The starting design was a 125-residue nanobody directed at a BrnT family toxin from a Poribacteria bacterium. Its CDR3 loop lay along a short loop and strand of the target, while CDR1 and CDR2 met the end of the target chain.

Starting design: QVQLQESGGGLVQPGGSLRLSCAASGFTISNYIMGWFRQAPGKEREFVAASSPGGRKTNYADSVKGRFTISTDNAKNTVYLQMNSLNSGDTAVYYCAANNVINLDPRKPENYDYWGQGTQVTVSS

Target, possibly one domain of the toxin: MSVQWRFSWDPRKNQINIVKHHVSFSKAAKIFDGPRLEKEDTRRDYGEKRMLALGRSEGRILRVVYTRRSSSIRIISARKANTHERAEYIRRIQSF

This is the structural model for those sequences.
Amino acid sequence: MSVQWRFSWDPRKNQINIVKHHVSFSKAAKIFDGPRLEKEDTRRDYGEKRMLALGRSEGRILRVVYTRRSSSIRIISARKANTHERAEYIRRIQSF
Amino acid sequence: QVQLQESGGGLVQPGGSLRLSCAASGFTISNYIMGWFRQAPGKEREFVAASSPGGRKTNYADSVKGRFTISTDNAKNTVYLQMNSLNSGDTAVYYCAANNVINLDPRKPENYDYWGQGTQVTVSS
């Protein structure tokens, strides 16, 4: 049996993210359909495990911060990858 | 909805061959690391083989290297495991698995989000 992801987010944070970064959380969710680079976000103690993901959505590489809850993914923030992140994604997708 | 369905298991004599199939639906296998794992009674699930997204690179457990071949047919959205020169140590339930977090170790079962139900392979003299 396989697990299907459901997505959630704070609608106010989504709107702020659209204004600030020009990326909606619905478009950020699309990175979960393809290859991703992930690591744990240890920059702060958030009281929950937060993940940093690099993935492709609609031709762009995005950096998405999220937390996993059981069978759902809660998106916290998203932006376009910077030059270093994009290069790392491209390099890692080509290796195994 | 994501599903993985294994088939092709059965009873085989030592030295024989089997080909396992894993049909996927709800996602495109070329975007995923596809893996085969196996579990014998009383043992932990162990890595057998994995294929990179797109199928260009492969990784094998030492115990099966040279005898087993993982391959993909993207048009059928299906992953295969060709098993040759089988011996009693290959007796197990074989599982197909999928993961698209590409910087995780493909040999670790905890890194795979999607699993099939398994197919039994029995090698007996």

Binder residues 100 to 103 followed the target from Phe32 to Glu38. The binder's Ile33, Ser52 and Lys57 gathered around target Phe96, and its Asp113 and Tyr114 met target Trp5. Numbering runs sequentially along each chain, without an antibody scheme. All structures and binding outcomes here were computed, not measured.

## Mutant 1: Val101 and Lys108

The first mutant had arginine in place of Val101, which rested against target Glu38, and leucine in place of Lys108, which had no lasting target contact. The pair was predicted to be deleterious. Arg101 still touched Glu38 but sat near the target's Arg36, so charge repulsion was a plausible cause, though the edits were not separated here.

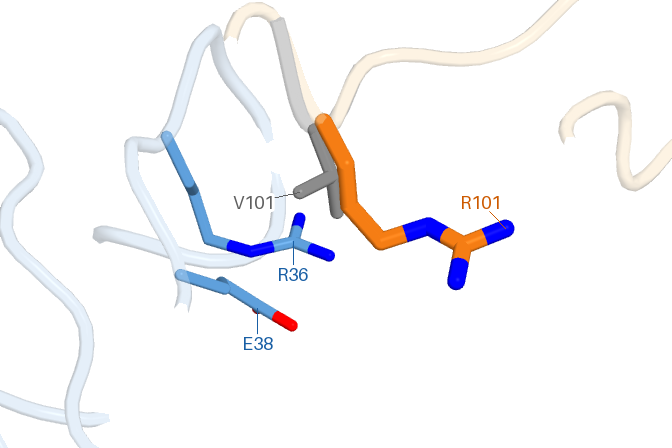
Arginine (orange, the new side chain) in place of Val101 (gray, the old), with target Arg36 and Glu38 in blue. Throughout, dashed lines are the polar contacts of just the one model drawn; the text counts only contacts that most of the models share.

## Mutant 2: Lys57

Arginine went in place of Lys57, which leaned on target Phe96. This was predicted to be neutral and was not kept. Arg57 preserved the contact and added a hydrogen bond to the backbone of target Gln94, which apparently counted for little.

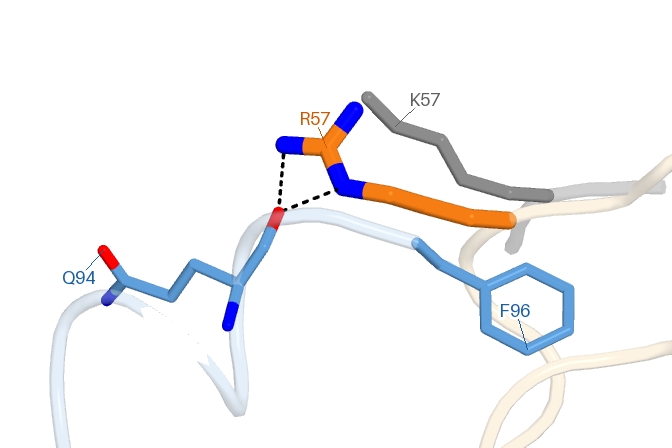
Arginine in place of Lys57, with target Gln94 and Phe96.

## Mutant 3: Ser52

Next came leucine in place of Ser52, another neighbor of target Phe96. The predicted effect was positive, and this mutant became the working design. Leu52 lay against the same ring, joined by the binder's Ile102, while its Ile33 and Lys57 lost their contacts there. A hydrophobic side chain probably suited the aromatic surface better than a small polar one.

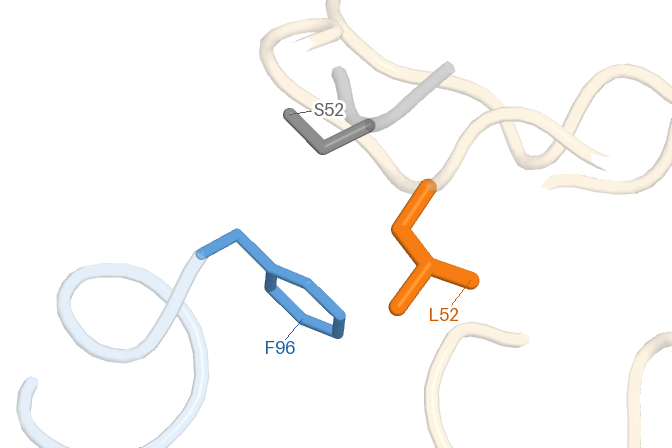
Leucine in place of Ser52, with target Phe96.

## Mutant 4: Pro53 and Lys57

This mutant put glycine in place of Pro53, which touched target Phe96, and arginine in place of Lys57, by then hydrogen-bonded to the backbone of target Ser95. Together they were predicted to be beneficial, and both were carried forward. The new residues only grazed the target, but the binder's Ile33 regained Phe96. Trading rigid proline for flexible glycine may have let CDR2 settle, although this mutant alone could not assign the credit.

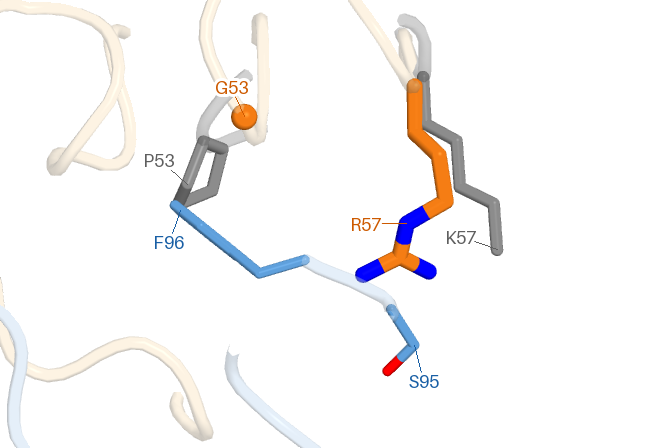
Glycine in place of Pro53 and arginine in place of Lys57, with target Ser95 and Phe96.

## Mutant 5: Gly53 and Arg56

Phenylalanine went in place of Gly53, which brushed target Phe96, and isoleucine in place of Arg56, which lay against Phe96 and hydrogen-bonded to the target backbone at Ser95 and Phe96. The combination was predicted to be severely damaging. Phe53 reached target Pro35 and Ile93, but Ile56 found no stable partner, and contacts with target Trp5 disappeared. The new hydrophobic packing seemingly could not repay those losses.

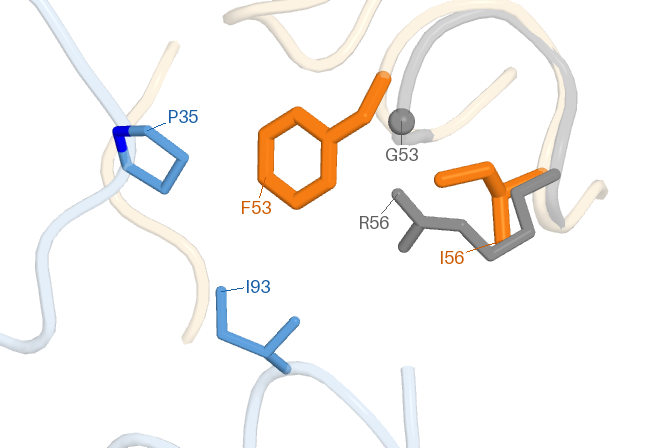
Phenylalanine in place of Gly53 and isoleucine in place of Arg56, with target Pro35 and Ile93 and the old binder overlaid on the new pose.

## Mutant 6: Asn99

Here the edit was valine in place of Asn99, a CDR3 residue with no persistent target contact. It was predicted to be advantageous and joined the working design. Val99 made no persistent contact either, so the interface did not explain the gain. Valine favors extended backbones and might have steadied the adjoining stretch of loop.

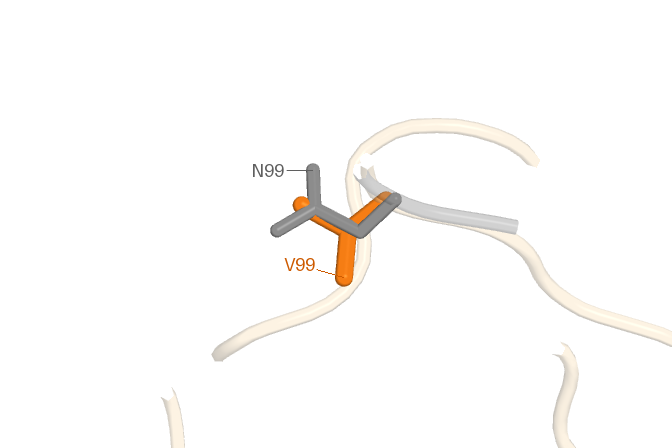
Valine in place of Asn99, with no target residue near enough to draw.

## Mutant 7: Gly53

Proline returned in place of Gly53, which only skimmed target Phe96. The predicted effect was negative, so glycine stayed. Pro53 pressed on Phe96, but the binder's Ile33 and Arg56 stopped doing so. This single edit suggested that glycine mattered in its own right, perhaps by letting other residues fit around the ring.

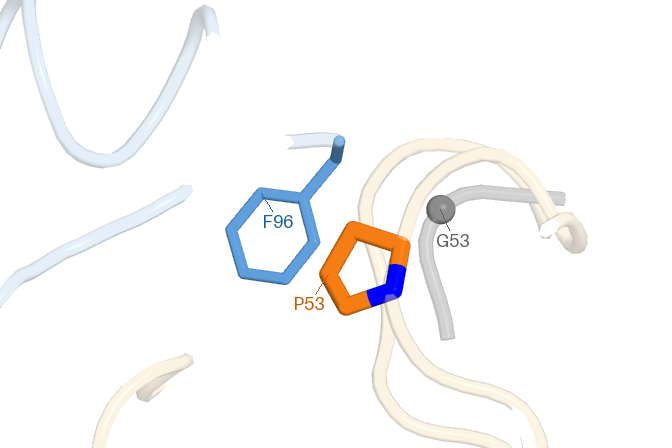
Proline in place of Gly53, with target Phe96.

## Mutant 8: Asn100

Methionine was tried in place of Asn100. The asparagine sat against target Gly34, hydrogen-bonded to the backbone of target Phe32 and Gly34, and held target Arg36 through both a backbone pairing and a further hydrogen bond. The edit was predicted to be very harmful. Met100 kept the backbone pairing and touched target Asp33 and Gly34, but the other bonds vanished. A nonpolar side chain probably could not stand in for an amide that both donates and accepts hydrogen bonds.

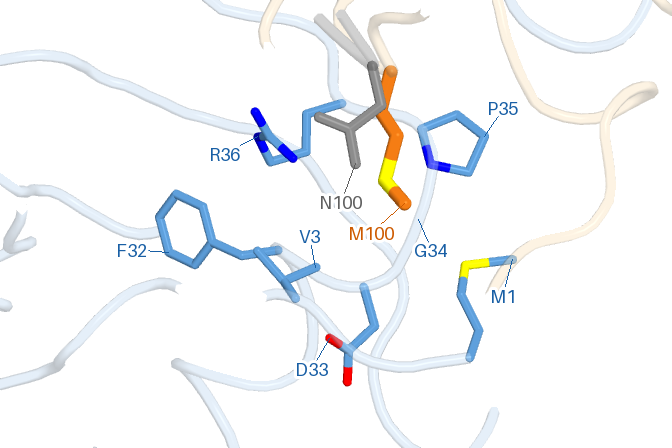
Methionine in place of Asn100, with target residues including Phe32, Asp33, Gly34 and Arg36.

## Mutant 9: Gly53 and Arg56

This mutant had phenylalanine in place of Gly53, at the fringe of target Phe96, and lysine in place of Arg56, now bonded to the target backbone from Gln94 to Phe96. The predicted effect was strongly negative. Phe53 met Phe96, the binder's Leu52 lost it, and Lys56 made no lasting contact. Positive charge alone did not preserve arginine's bonds, though crowding by Phe53 may also have been responsible.

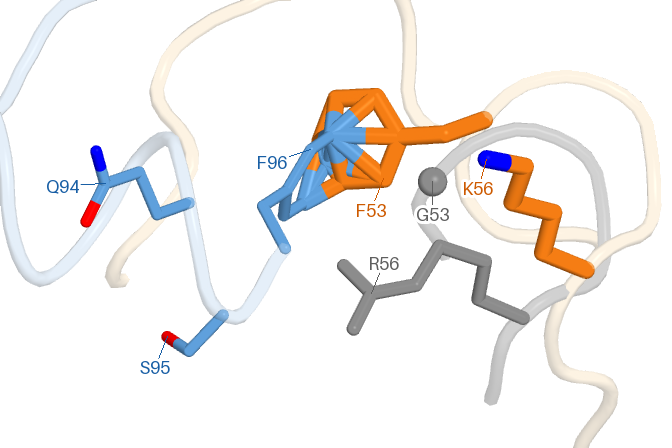
Phenylalanine in place of Gly53 and lysine in place of Arg56, with target Gln94, Ser95 and Phe96.

## Mutant 10: Asn100

Histidine went in place of Asn100, the hydrogen-bond partner of target Phe32, Gly34 and Arg36. It was predicted to be highly deleterious. His100 stayed bonded to Arg36 but lost Phe32 and Gly34, and the nanobody shifted on the target. Although polar, the ring likely had the wrong shape to reach those backbone groups.

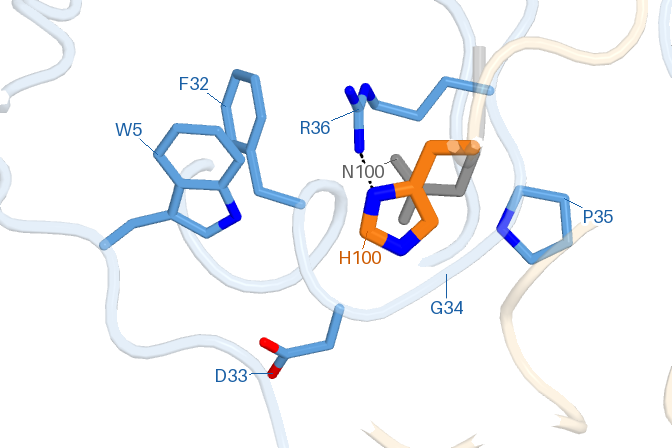
Histidine in place of Asn100, with target Trp5 and Phe32 through Arg36.

## Mutant 11: Asn100 and Ile102

Tyrosine in place of Asn100, with its bonds to the target loop, came alongside valine in place of Ile102, which touched target Pro35, Leu37, Ile93 and Phe96 and paired backbones with Arg36. These edits were predicted to be very damaging. The modeled complex was too uncertain for contacts to be read. Extra bulk at 100, reduced packing at 102 or both could have been the cause.

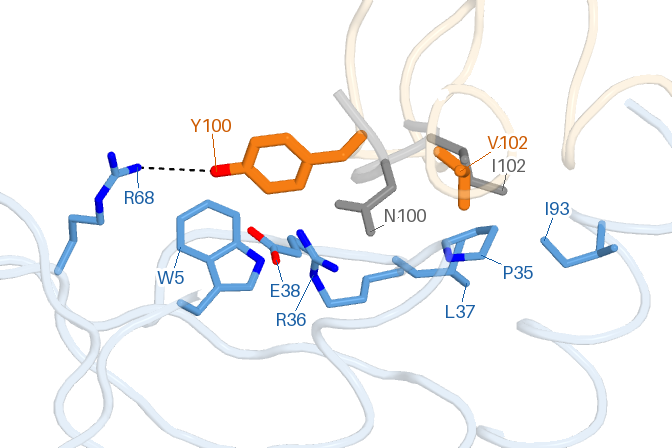
Tyrosine in place of Asn100 and valine in place of Ile102, with target residues including Pro35 through Glu38 and Ile93.

## Mutant 12: Asn103

Arginine was put in place of Asn103, which rested on target Leu37 and hydrogen-bonded to the backbone of target Glu38. A large negative effect was predicted. No reliable placement of the binder emerged, so it was only a guess that the long, charged side chain could not reproduce asparagine's close fit.

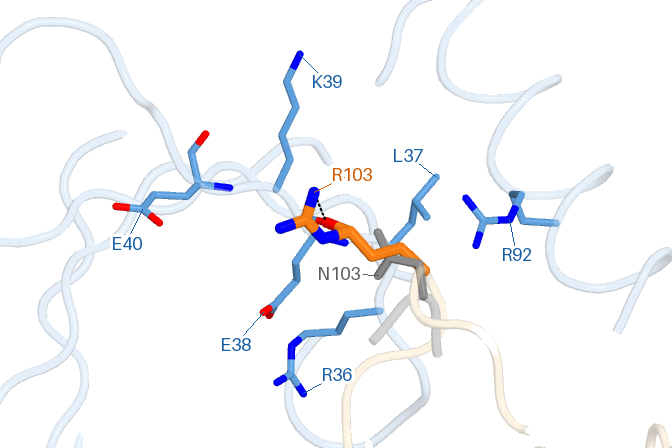
Arginine in place of Asn103, with target Arg36 through Glu40 and Arg92.

## Mutant 13: Asn31 and Tyr32

CDR1 received aspartate in place of Asn31, which contacted target Pro35, and methionine in place of Tyr32, which hardly reached target Phe96. The pair was predicted to be tolerated, without a gain, and was not adopted. Both contacts stayed as they were, suggesting that neither depended much on the exact side chain.

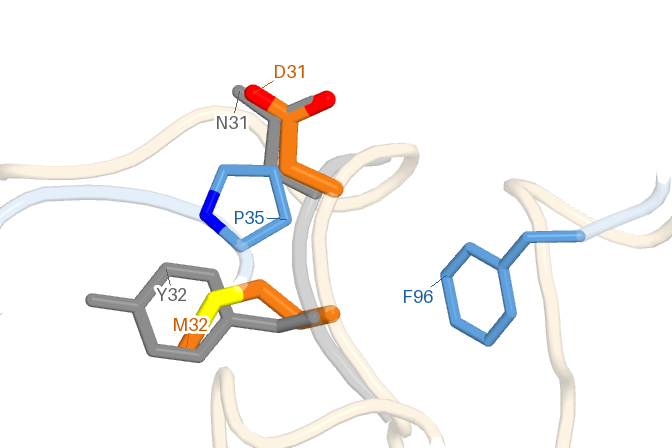
Aspartate in place of Asn31 and methionine in place of Tyr32, with target Pro35 and Phe96.

## Mutant 14: Val101

Arginine in place of Val101, the residue against target Glu38, was now tried alone. It was predicted to be severely harmful. Arg101 again approached target Arg36, and the binder's Asp113 and Tyr114 lost contacts with target Trp5. A nearby glutamate can make arginine look attractive, but the neighboring positive charge probably dominated.

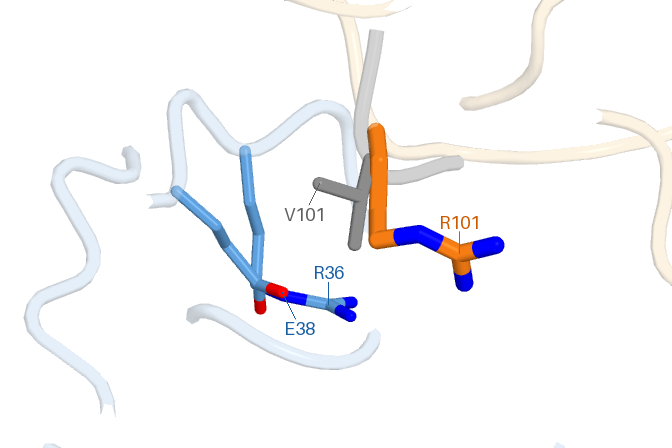
Arginine in place of Val101, with target Arg36 and Glu38.

## Mutant 15: Gly53

This mutant carried methionine in place of Gly53, which made only glancing contact with target Phe96. The edit was predicted to be strongly deleterious. Met53 lay against target Ser95 and Phe96, but the binder's Arg56 lost its packing on Ser95 and its Tyr114 lost the bond to target Trp5. As with proline, a side chain here seemed to gain contact at the expense of the wider fit.

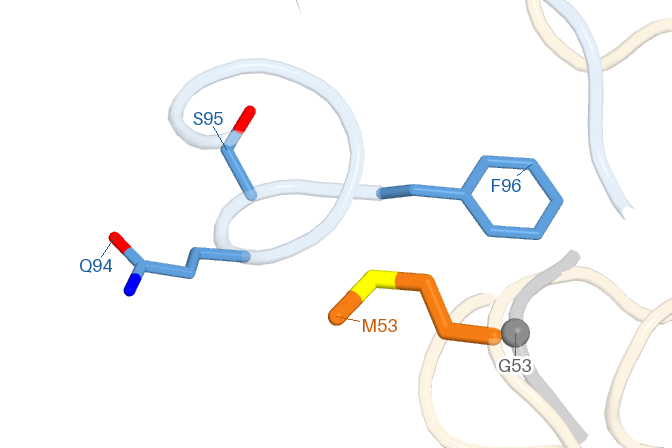
Methionine in place of Gly53, with target Gln94, Ser95 and Phe96.

## Mutant 16: Tyr114

Phenylalanine went in place of Tyr114, which touched target Val3 and hydrogen-bonded to target Trp5. Predicted to be harmless but no improvement, it was left behind. Phe114 nestled against both residues, so aromatic packing apparently made up for the missing hydrogen bond.

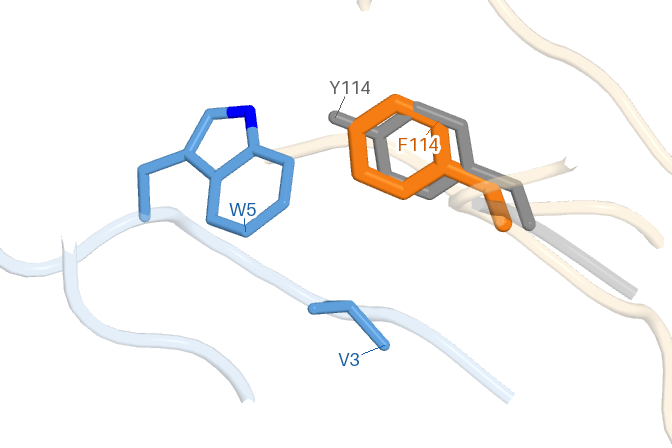
Phenylalanine in place of Tyr114, with target Val3 and Trp5.

## Mutant 17: Val101

Isoleucine was tried in place of Val101, next to target Glu38. The edit was predicted to be neutral, and valine remained. Ile101 touched target Arg36 as well as Glu38, suggesting room for a slightly larger uncharged side chain but little reward for filling it.

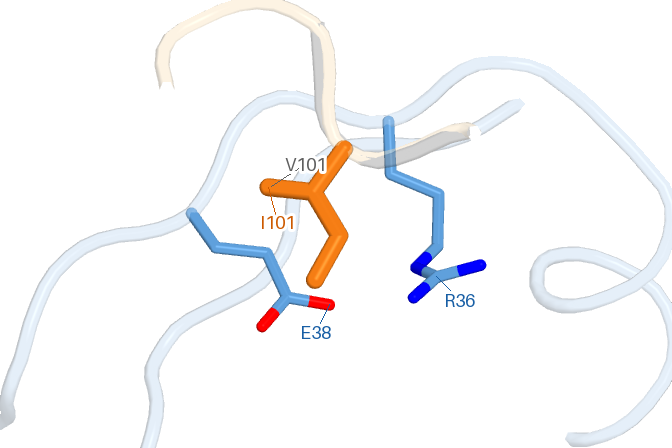
Isoleucine in place of Val101, with target Arg36 and Glu38.

## Mutant 18: Arg56

Here phenylalanine stood in place of Arg56, which lay along target Ser95 and Phe96 and bonded to the backbone from Gln94 to Phe96. This was predicted to be damaging. Phe56 scarcely reached either Ser95 or Phe96, and its inability to supply those hydrogen bonds was the likely cost.

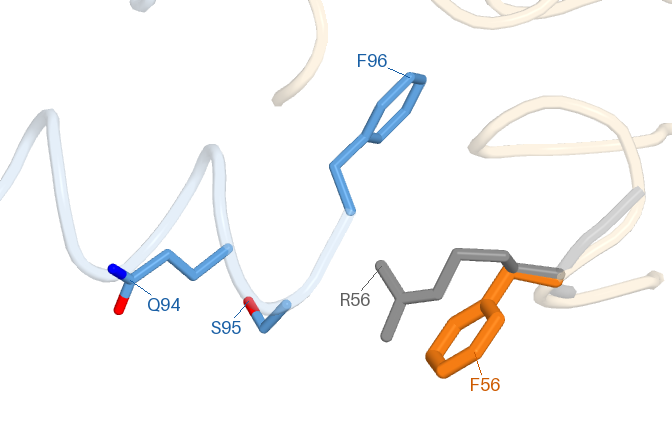
Phenylalanine in place of Arg56, with target Gln94, Ser95 and Phe96.

## Mutant 19: Asn100 and Ile102

Alanine went in place of Asn100, bonded to target Phe32, Gly34 and Arg36, and asparagine in place of Ile102, seated among target Pro35, Leu37, Ile93 and Phe96. The predicted effect was sharply negative. Ala100 touched only Gly34 and Asn102 only Arg36, both backbone pairings were gone, and the binder moved, taking its Ile33 and Leu52 off Phe96. Lost hydrogen bonds and lost hydrophobic packing may each have contributed.

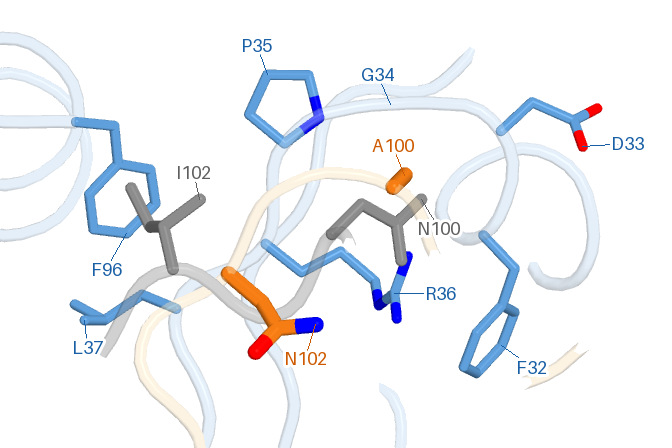
Alanine in place of Asn100 and asparagine in place of Ile102, with target Phe32 through Leu37 and Phe96.

## The final design

The best design was mutant 6, with leucine in place of Ser52, glycine in place of Pro53, arginine in place of Lys57 and valine in place of Asn99. Relative to the start, these edits together were predicted to be highly beneficial, and the interface was modeled with confidence.

Final design: QVQLQESGGGLVQPGGSLRLSCAASGFTISNYIMGWFRQAPGKEREFVAASLGGGRRTNYADSVKGRFTISTDNAKNTVYLQMNSLNSGDTAVYYCAAVNVINLDPRKPENYDYWGQGTQVTVSS

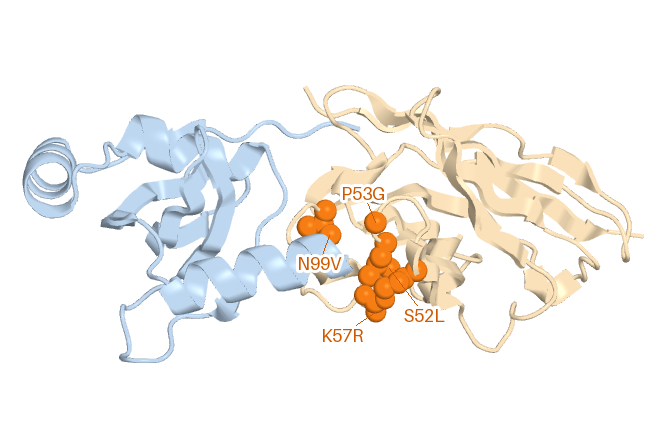
The final complex, with the target pale blue, the binder pale orange and the side chains that differ from the start as orange spheres.

## What this target wants

The predictions favored a CDR3 that matched the target's backbone closely. That meant asparagine at binder position 100 for hydrogen bonds to target Phe32, Gly34 and Arg36, and asparagine at 103 for the backbone of target Glu38. Between them, position 101 accepted valine or isoleucine, while Ile102 occupied a hydrophobic patch, though it was never edited alone. Farther along, either tyrosine or phenylalanine served at 114, and the unedited Asp113 formed a salt bridge with target Arg68.

Around target Phe96, the predictions favored hydrophobic leucine at binder position 52, glycine at 53 and arginine at 56 to bond with the target's last backbone groups. Lysine and arginine were comparable at 57 when that edit was tested alone. Valine was preferred at 99 despite having no steady contact.

They argued against replacing Asn100 or Arg56, putting arginine at 101 or 103, and adding a side chain as large as proline or methionine at 53. A new hydrophobic contact was generally a poor trade when it cost hydrogen bonds to the target's backbone.